Tuning a nanobody against an archaeal RelE/StbE toxin

The target is an archaeal type II toxin-antitoxin mRNA interferase toxin of the RelE/StbE family: MSFKILLHPKAKEFLEKVDNESKRRFKNKIKELTHHPNKGKRLKYSNFWSLRVGDYRVIYEIDEEKKRVIILFIGHRKSVYDDFSKLF

The starting binder is a nanobody: EVQLVESGGGVVQPGGSLRLSCVASRISLDFNIMAWYRQTPGNQRDWLATIASSGRTYYADSVKGRFTVSRDNAKNTVYLQMNSLRPEDTALYYCRDLIELYWGQGTLVTVSS

This is the structural model for those sequences.
């Protein structure tokens, strides 16, 4: 089963600002979600997911109905979960 | 820049209903996470409800079953349907973009007999 990867503009901005080696590393890890959308860690009491890329975390949702993985934002591990906790 | 404009607040009797609207500009709701908060004088803003980019909804225990968040992507609008209103629901209600972290200006709801 294949999922389409969609990037929120904020996540796209992040990828455009990092160096080419980092950009490739993020893109390779995100591409794994095409066939393995549950590869990340499910964040408690929600349907939000976190995929680790070095010291960064890729926050995403899985839309099973439309077969989409929606990349919401990318943040450093030290701050990303504080930002995520504000969603609730 | 992103702008969020709430409306639909007013004065209502206990047990009544109101529907709040939040019109967003310069963002697409299809990829965004939107939430409603409320604030009483002297207190922090309290989270009420979230509608995720997938359309999935989440509610604080204090409003679960009484409030419903929804959206209309064609109108770029998020709604909060508030039923069975109580005096303690009196507050300034805000919508928020949880990805870009913008706040609206707020709309006042007063529940009094």

At the site, the binder's CDR1 and CDR3 loops meet target His8, Leu72 and Leu87, while CDR2 reaches target Asn47, Phe48, Glu61 and Phe88. Numbering is sequential along each chain, and every mutation is in the binder. All structures and outcomes here come from computation, not experiment.

The first variant changes phenylalanine 31 to glutamate, asparagine 32 to tyrosine and alanine 52 to arginine. Phe31 lies against target Leu6 and His8, Asn32 grazes His8, and Ala52 meets target Phe48. Is this variant expected to bind less well than the starting design?

Yes, far weaker binding is predicted. No reliable pose emerges, so one can only suspect that charges suit these nonpolar contacts poorly. The starting design remains the template, the best design so far, on which each variant is built.

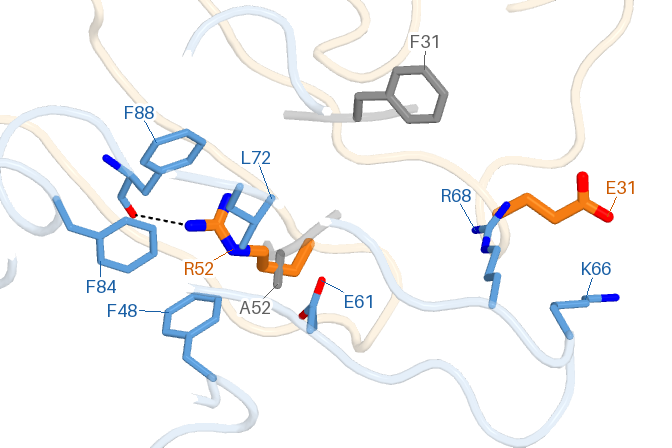
Alanine 52 to arginine and phenylalanine 31 to glutamate (old side chains gray, new orange), with target Phe48, Glu61 and Arg68 in blue. In every panel, a dashed line is a polar contact in that particular model; the description keeps to bonds found in a majority of the models.

Asp30 only brushes target Arg68. Is predicted binding up, down or flat after mutating aspartate 30 to glutamate?

Flat. The longer Glu30 forms a salt bridge with Arg68, perhaps too exposed to water to add much. The template stays.

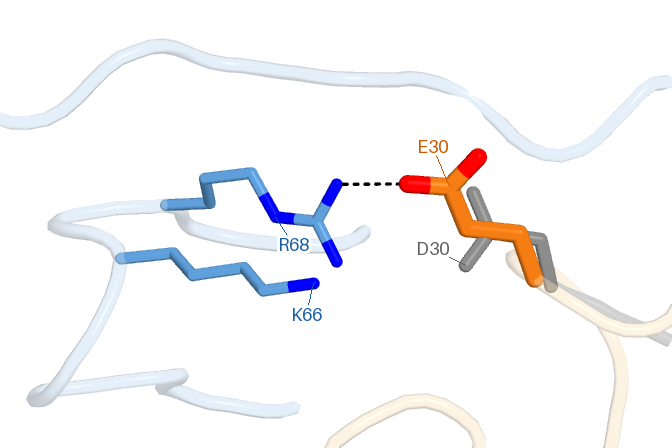
Aspartate 30 to glutamate, with target Lys66 and Arg68.

Asn32 grazes target His8, and Ile33 sits against target Phe48, Leu72 and Leu87. Hypothetically, would asparagine 32 to threonine plus isoleucine 33 to valine make binding worse or better?

Better, by prediction, and both mutations enter the template. The new residues keep the same partners, so the contacts do not explain the gain.

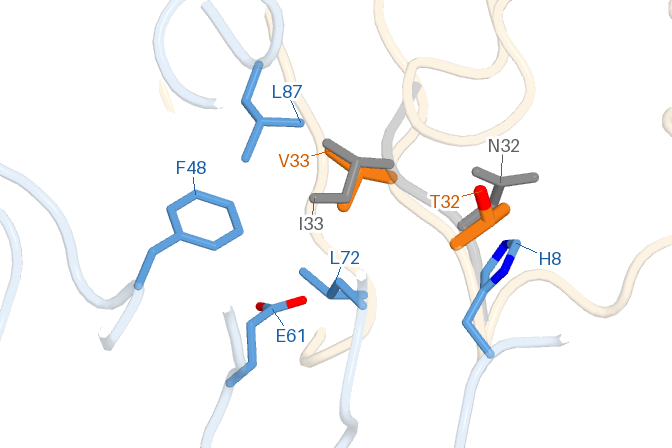
Isoleucine 33 to valine and asparagine 32 to threonine, with target His8, Phe48 and Leu72.

Ser54 hydrogen-bonds to target Glu61, and Leu98 touches target Leu87. Tyr58 covers target Ser46, Phe48 and Phe88 and bonds to the backbone of Asn47. Is combining serine 54 to glycine, tyrosine 58 to serine and leucine 98 to isoleucine harmful or helpful to the modelled complex?

Very harmful, and the variant cannot be placed reliably. Losing both the Ser54 hydroxyl and the aromatic ring is a plausible cause, though no mutation is isolated.

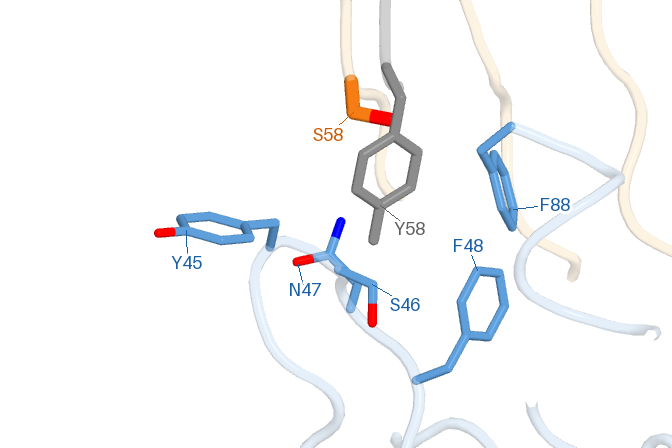
Tyrosine 58 to serine, with target Ser46, Asn47, Phe48 and Phe88.

Phe31 now rests on target Leu6, while Tyr58 spans target Ser46, Asn47, Phe48 and Phe88. What is the impact of phenylalanine 31 to valine with tyrosine 58 to alanine?

Predicted binding strength decreases. Val31 touches target Leu6, His8 and Ile70, and Thr32 gains a hydrogen bond to His8. However, Ala58 holds no steady contact and Ala52 leaves target Phe48, losses that probably outweigh the gains.

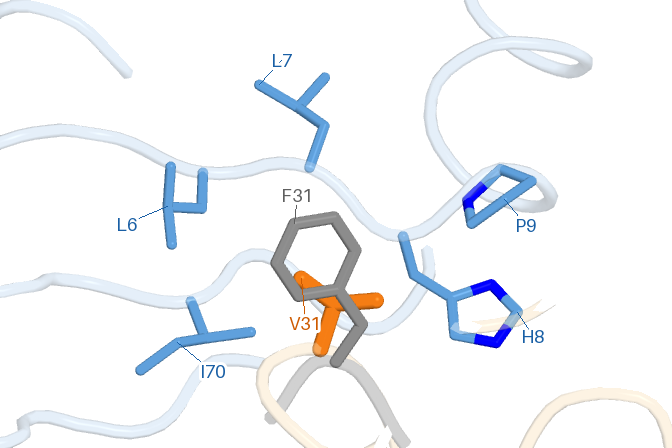
Phenylalanine 31 to valine, with target Leu6, His8 and Ile70.

Ser53 hydrogen-bonds to target Glu61 through both backbone and side chain. Is computed binding preserved, improved or reduced following serine 53 to proline?

Improved, and Pro53 joins the template. It trades those bonds for contact with target Ile70, while Ser54 gains target Asp63 and Asp30 loses a salt bridge it had to target Arg68. The ring may stiffen the loop while supplying a compact nonpolar surface.

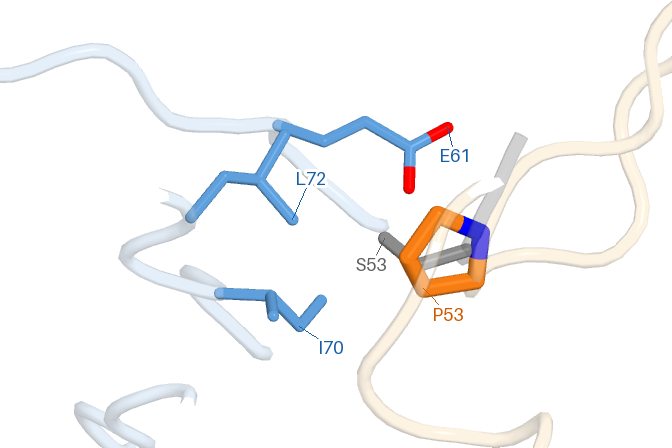
Serine 53 to proline, with target Glu61, Ile70 and Leu72.

Ala52 sets its methyl group against target Phe48. Would the alanine 52 to threonine variant be expected to bind less well than the template?

Yes, weaker binding is predicted. Thr52 keeps Phe48 and bonds to target Glu61, and Asp30 regains its salt bridge, but Tyr58 loses Phe48. The branched side chain may disturb that aromatic contact.

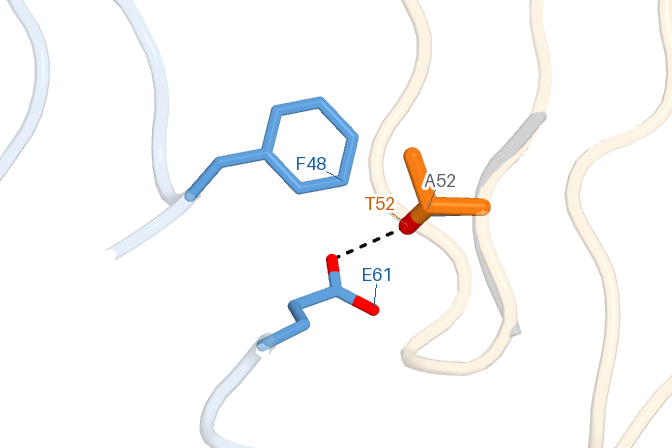
Alanine 52 to threonine, with target Phe48 and Glu61.

Arg56 leans on target Asn47. Does arginine 56 to lysine send predicted binding up or down, or leave it flat?

Flat. Lys56, also long and positive, makes the same contact. The template is unchanged.

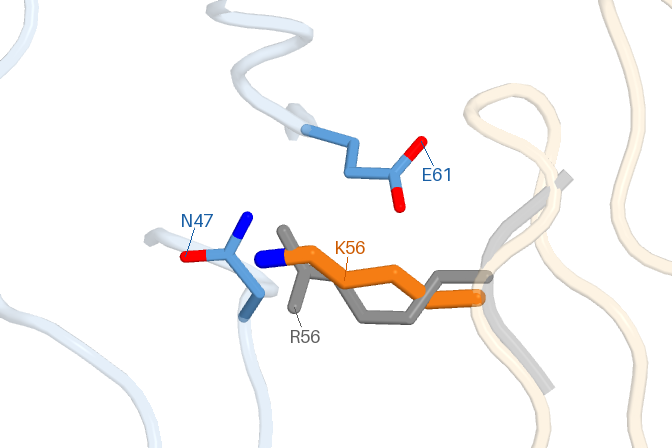
Arginine 56 to lysine, with target Asn47 and Glu61.

Asp30 brushes target Arg68 and Ile70, and Phe31 now only skims the patch around target Leu6. Ile99 contacts target His8, Lys10, Leu72 and Phe73, with a backbone bond to Lys10. Hypothetically, would aspartate 30 to glutamate, phenylalanine 31 to isoleucine and isoleucine 99 to valine make binding worse or better?

Neither, by prediction, so the template stands. Glu30 bridges to target Lys66 and Arg68, Ile31 meets target His8 and Pro9, and Thr32 bonds to His8. Val99 keeps its neighbors but loses the backbone bond, so gains and losses may cancel.

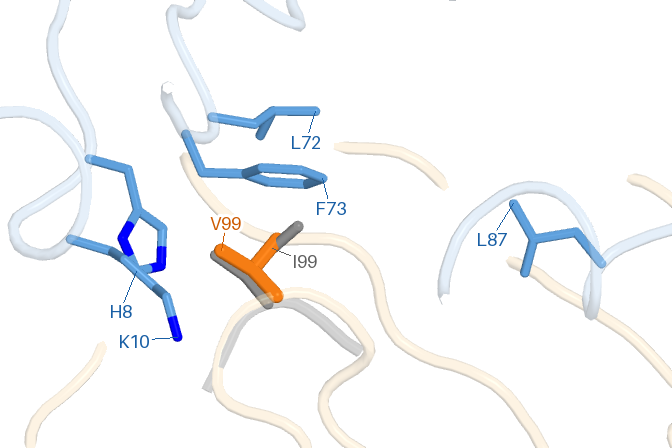
Isoleucine 99 to valine, with target His8, Lys10, Leu72 and Phe73.

Ser54 bonds to target Glu61 through backbone and hydroxyl, and Ile99 reaches target Phe73. Is serine 54 to alanine with isoleucine 99 to valine harmful or helpful to the modelled complex?

Harmful. Ala54 keeps the backbone bond and touches target Glu61 and Asp63, but has no hydroxyl to offer the carboxylate. Val99 falls short of Phe73. Either loss could be responsible.

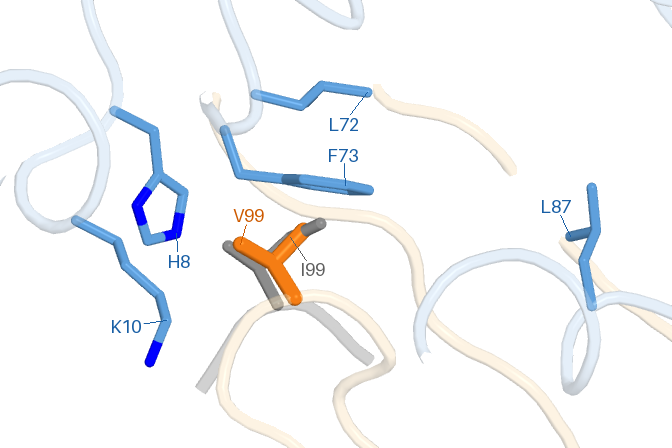
Isoleucine 99 to valine, with target Leu72 and Phe73.

Asp30 lightly touches target Arg68 and Ile70, Arg56 meets target Asn47, and Glu100 lies against target His8. What is the impact of aspartate 30 to glutamate, arginine 56 to lysine and glutamate 100 to leucine?

Predicted binding strength increases, and all three enter the template. Glu30 pairs with target Lys66 and Arg68, Lys56 keeps Asn47, Leu100 covers target His8 and Lys10, and Thr32 bonds to His8. The first two mutations are neutral alone on earlier templates, so leucine may help by lying along the histidine ring and lysine's hydrocarbon stem, but a joint effect is also possible.

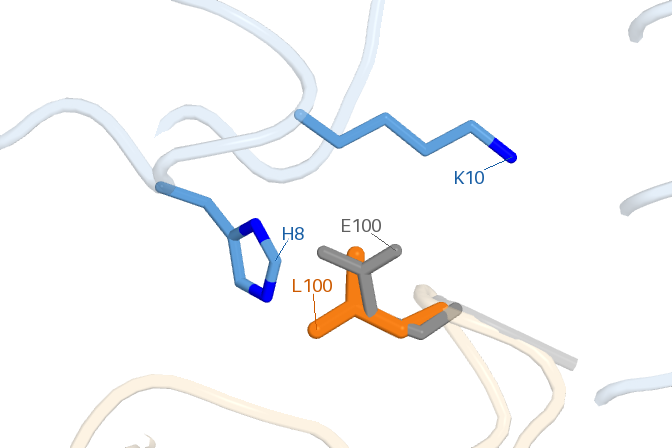
Glutamate 100 to leucine, with target His8 and Lys10.

In this template, Phe31 contacts target Leu6 and Ile70. Is computed binding preserved, improved or reduced following phenylalanine 31 to isoleucine?

Preserved. Ile31 meets target Pro9 instead, apparently an even exchange of nonpolar contacts. The template keeps Phe31.

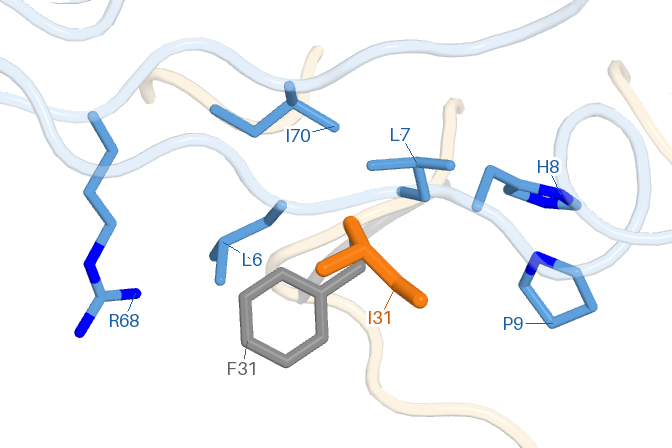
Phenylalanine 31 to isoleucine, with target Leu6, Pro9 and Ile70.

Phe31 touches target Leu6 and Ile70, Ser54 bonds to target Glu61, and Ile99 reaches target Phe73. Is weaker binding expected from phenylalanine 31 to isoleucine, serine 54 to alanine and isoleucine 99 to valine?

Yes, weaker binding is predicted. Ile31 shifts to target Pro9, and both the hydroxyl bond to Glu61 and the Phe73 contact disappear. Since Ile31 alone is neutral, the other two mutations are the likelier cause.

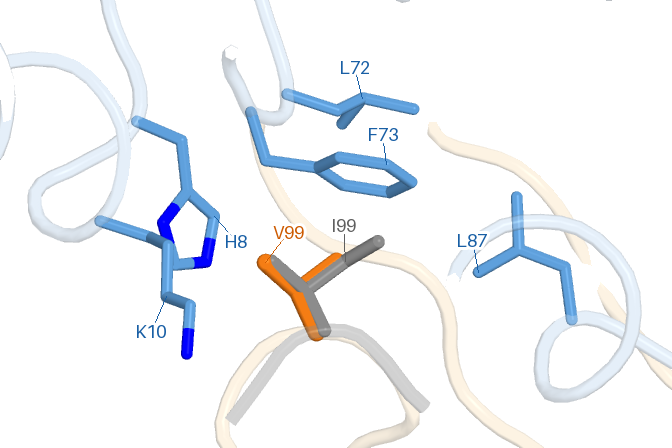
Isoleucine 99 to valine, with target Lys10, Leu72 and Phe73.

Ser28 has no lasting partner, Phe31 meets target Leu6 and Ile70, and Ala52 meets target Phe48. Is predicted binding up, down or flat after serine 28 to isoleucine, phenylalanine 31 to isoleucine and alanine 52 to threonine?

Flat, and the template stays. Ile28 finds no steady partner, Ile31 makes only glancing contacts, and Thr52 bonds to target Glu61. Tyr58 loses Phe48 and Ile99 loses its backbone bond, but a new hydrogen bond from Ser54 to target Asn47 may help compensate.

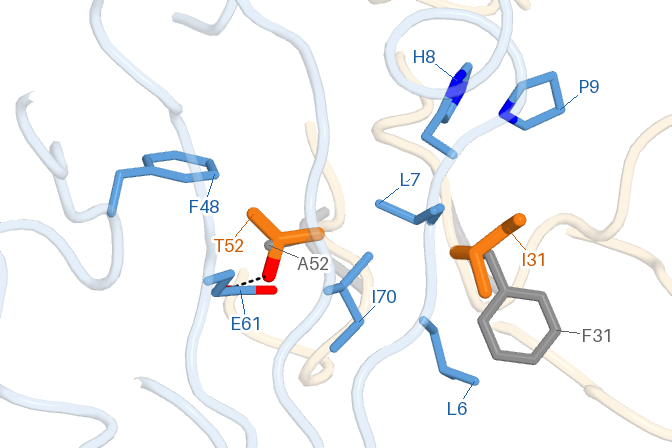
Phenylalanine 31 to isoleucine and alanine 52 to threonine, with target Leu6, Pro9, Phe48 and Glu61.

Ala52 rests on target Phe48, and Ser54 bonds to target Glu61. Hypothetically, would alanine 52 to threonine with serine 54 to alanine make binding worse or better?

Worse, by prediction. Thr52 supplies a hydrogen bond to Glu61 as Ala54 gives one up, and Tyr58 again loses Phe48. The relocated hydroxyl seems an inadequate substitute.

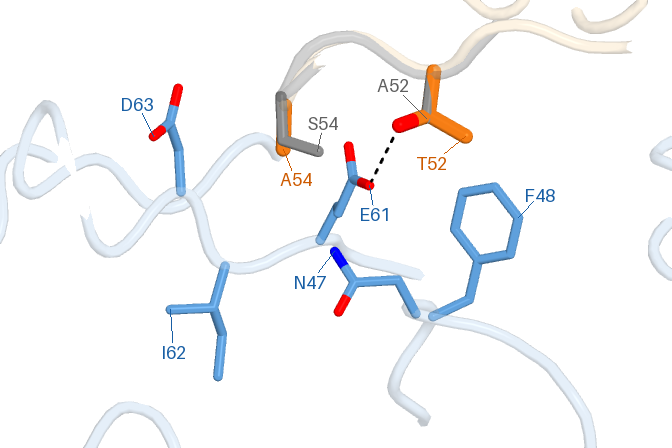
Serine 54 to alanine and alanine 52 to threonine, with target Phe48, Glu61 and Asp63.

Ser54 still holds target Glu61, and Ile99 still touches target Phe73. On the present template, is serine 54 to alanine with isoleucine 99 to valine harmful or helpful to the modelled complex?

Very harmful. The hydroxyl bond and the Phe73 contact vanish, although both backbone bonds survive. The contacts do not explain why the penalty is larger here.

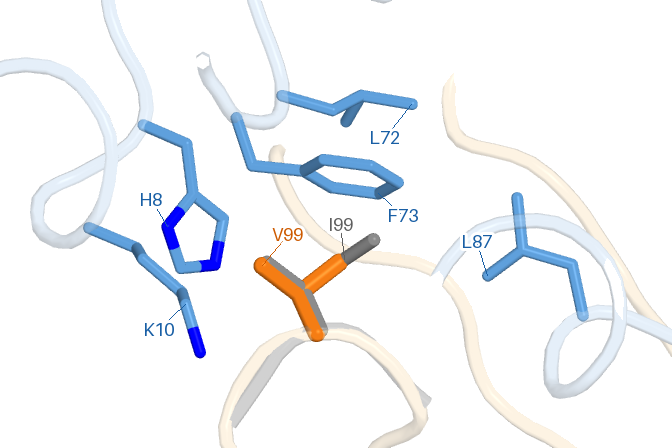
Isoleucine 99 to valine, with target His8, Lys10 and Phe73.

Val33 sits against target Phe48 and Leu72. What is the impact of returning valine 33 to isoleucine?

Predicted binding strength decreases. Ile33 has the same partners and Thr50 gains target Phe88, but Thr32 loses its bond to target His8. The extra carbon may nudge the loop out of position.

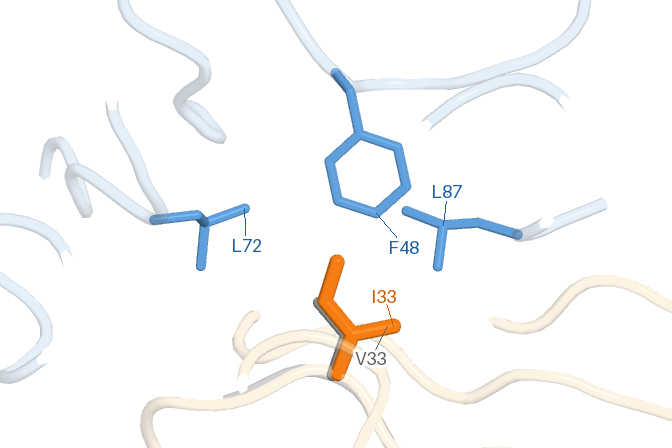
Valine 33 to isoleucine, with target Phe48, Leu72 and Leu87.

Ala52 touches target Phe48, and Ile99 contacts target His8, Lys10, Leu72 and Phe73. Is computed binding preserved, improved or reduced following alanine 52 to threonine with isoleucine 99 to valine?

Reduced. Thr52 bonds to target Glu61, but Tyr58 leaves Phe48 and Val99 misses Phe73. The added polar bond apparently cannot repay the lost contact with these rings.

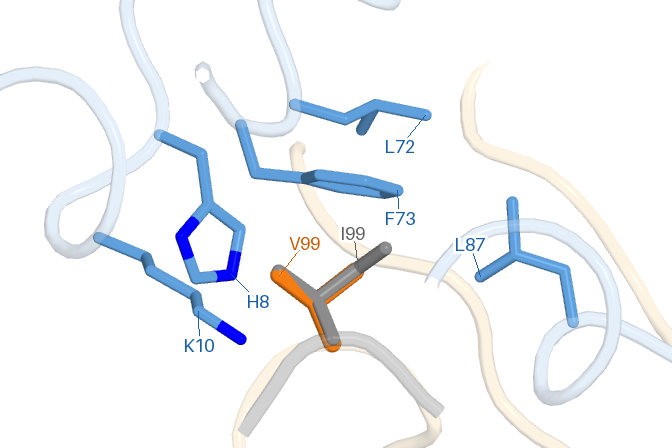
Isoleucine 99 to valine, with target Leu72, Phe73 and Leu87.

Pro53 lies against target Ile70. Would the proline 53 to leucine variant be expected to bind less well than the template?

Yes, far weaker binding is predicted. Leu53 touches target Ile70 and Leu72 and makes a backbone bond to Glu61, yet Phe31 loses target Leu6 and Thr32 loses its bond to target His8. Proline's advantage over both serine and leucine suggests that compact rigidity matters here.

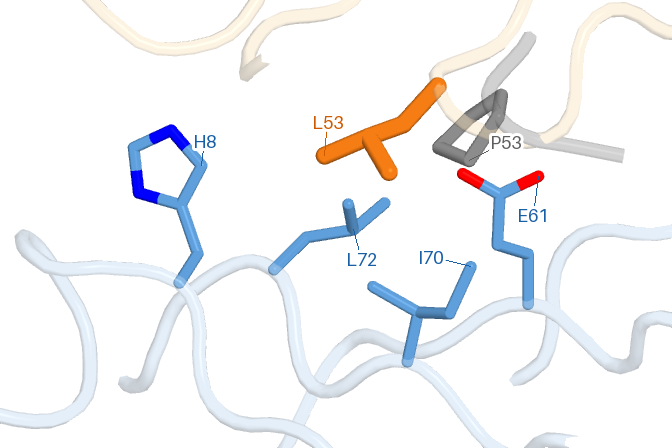
Proline 53 to leucine, with target His8, Glu61, Ile70 and Leu72.

The best design carries Glu30, Thr32, Val33, Pro53, Lys56 and Leu100, and is predicted to bind far better than the start: EVQLVESGGGVVQPGGSLRLSCVASRISLEFTVMAWYRQTPGNQRDWLATIAPSGKTYYADSVKGRFTVSRDNAKNTVYLQMNSLRPEDTALYYCRDLILLYWGQGTLVTVSS

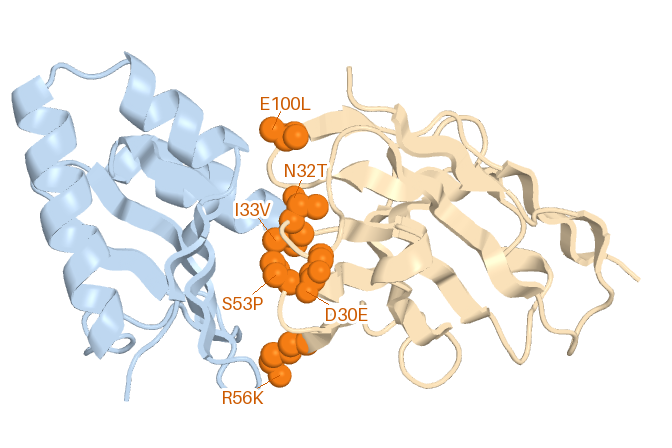
The final complex, with the target pale blue, the binder pale orange and side chains that differ from the start as orange spheres.

Against this target, the predictions favor compact nonpolar residues at the center: Val33, Ala52 and Pro53 over target Phe48, Ile70 and Leu72. They also favor aromatic Tyr58 across target Phe48 and Phe88, the Ser54 hydroxyl for target Glu61, and hydrophobic Ile99 and Leu100 around target His8 and Lys10, with Ile99 extending to Phe73. These latter preferences rest on combined mutations. The edges are more tolerant, accepting either acidic residue at binder position 30, phenylalanine or isoleucine at 31, and arginine or lysine at 56.

The predictions generally disfavor extra bulk at binder positions 33, 52 and 53, and combinations that strip the hydroxyl from 54 or the ring from 58. Shortening 99 also tends to accompany losses. A new hydrogen bond or salt bridge is not enough by itself, and should be weighed against the neighboring contacts it costs.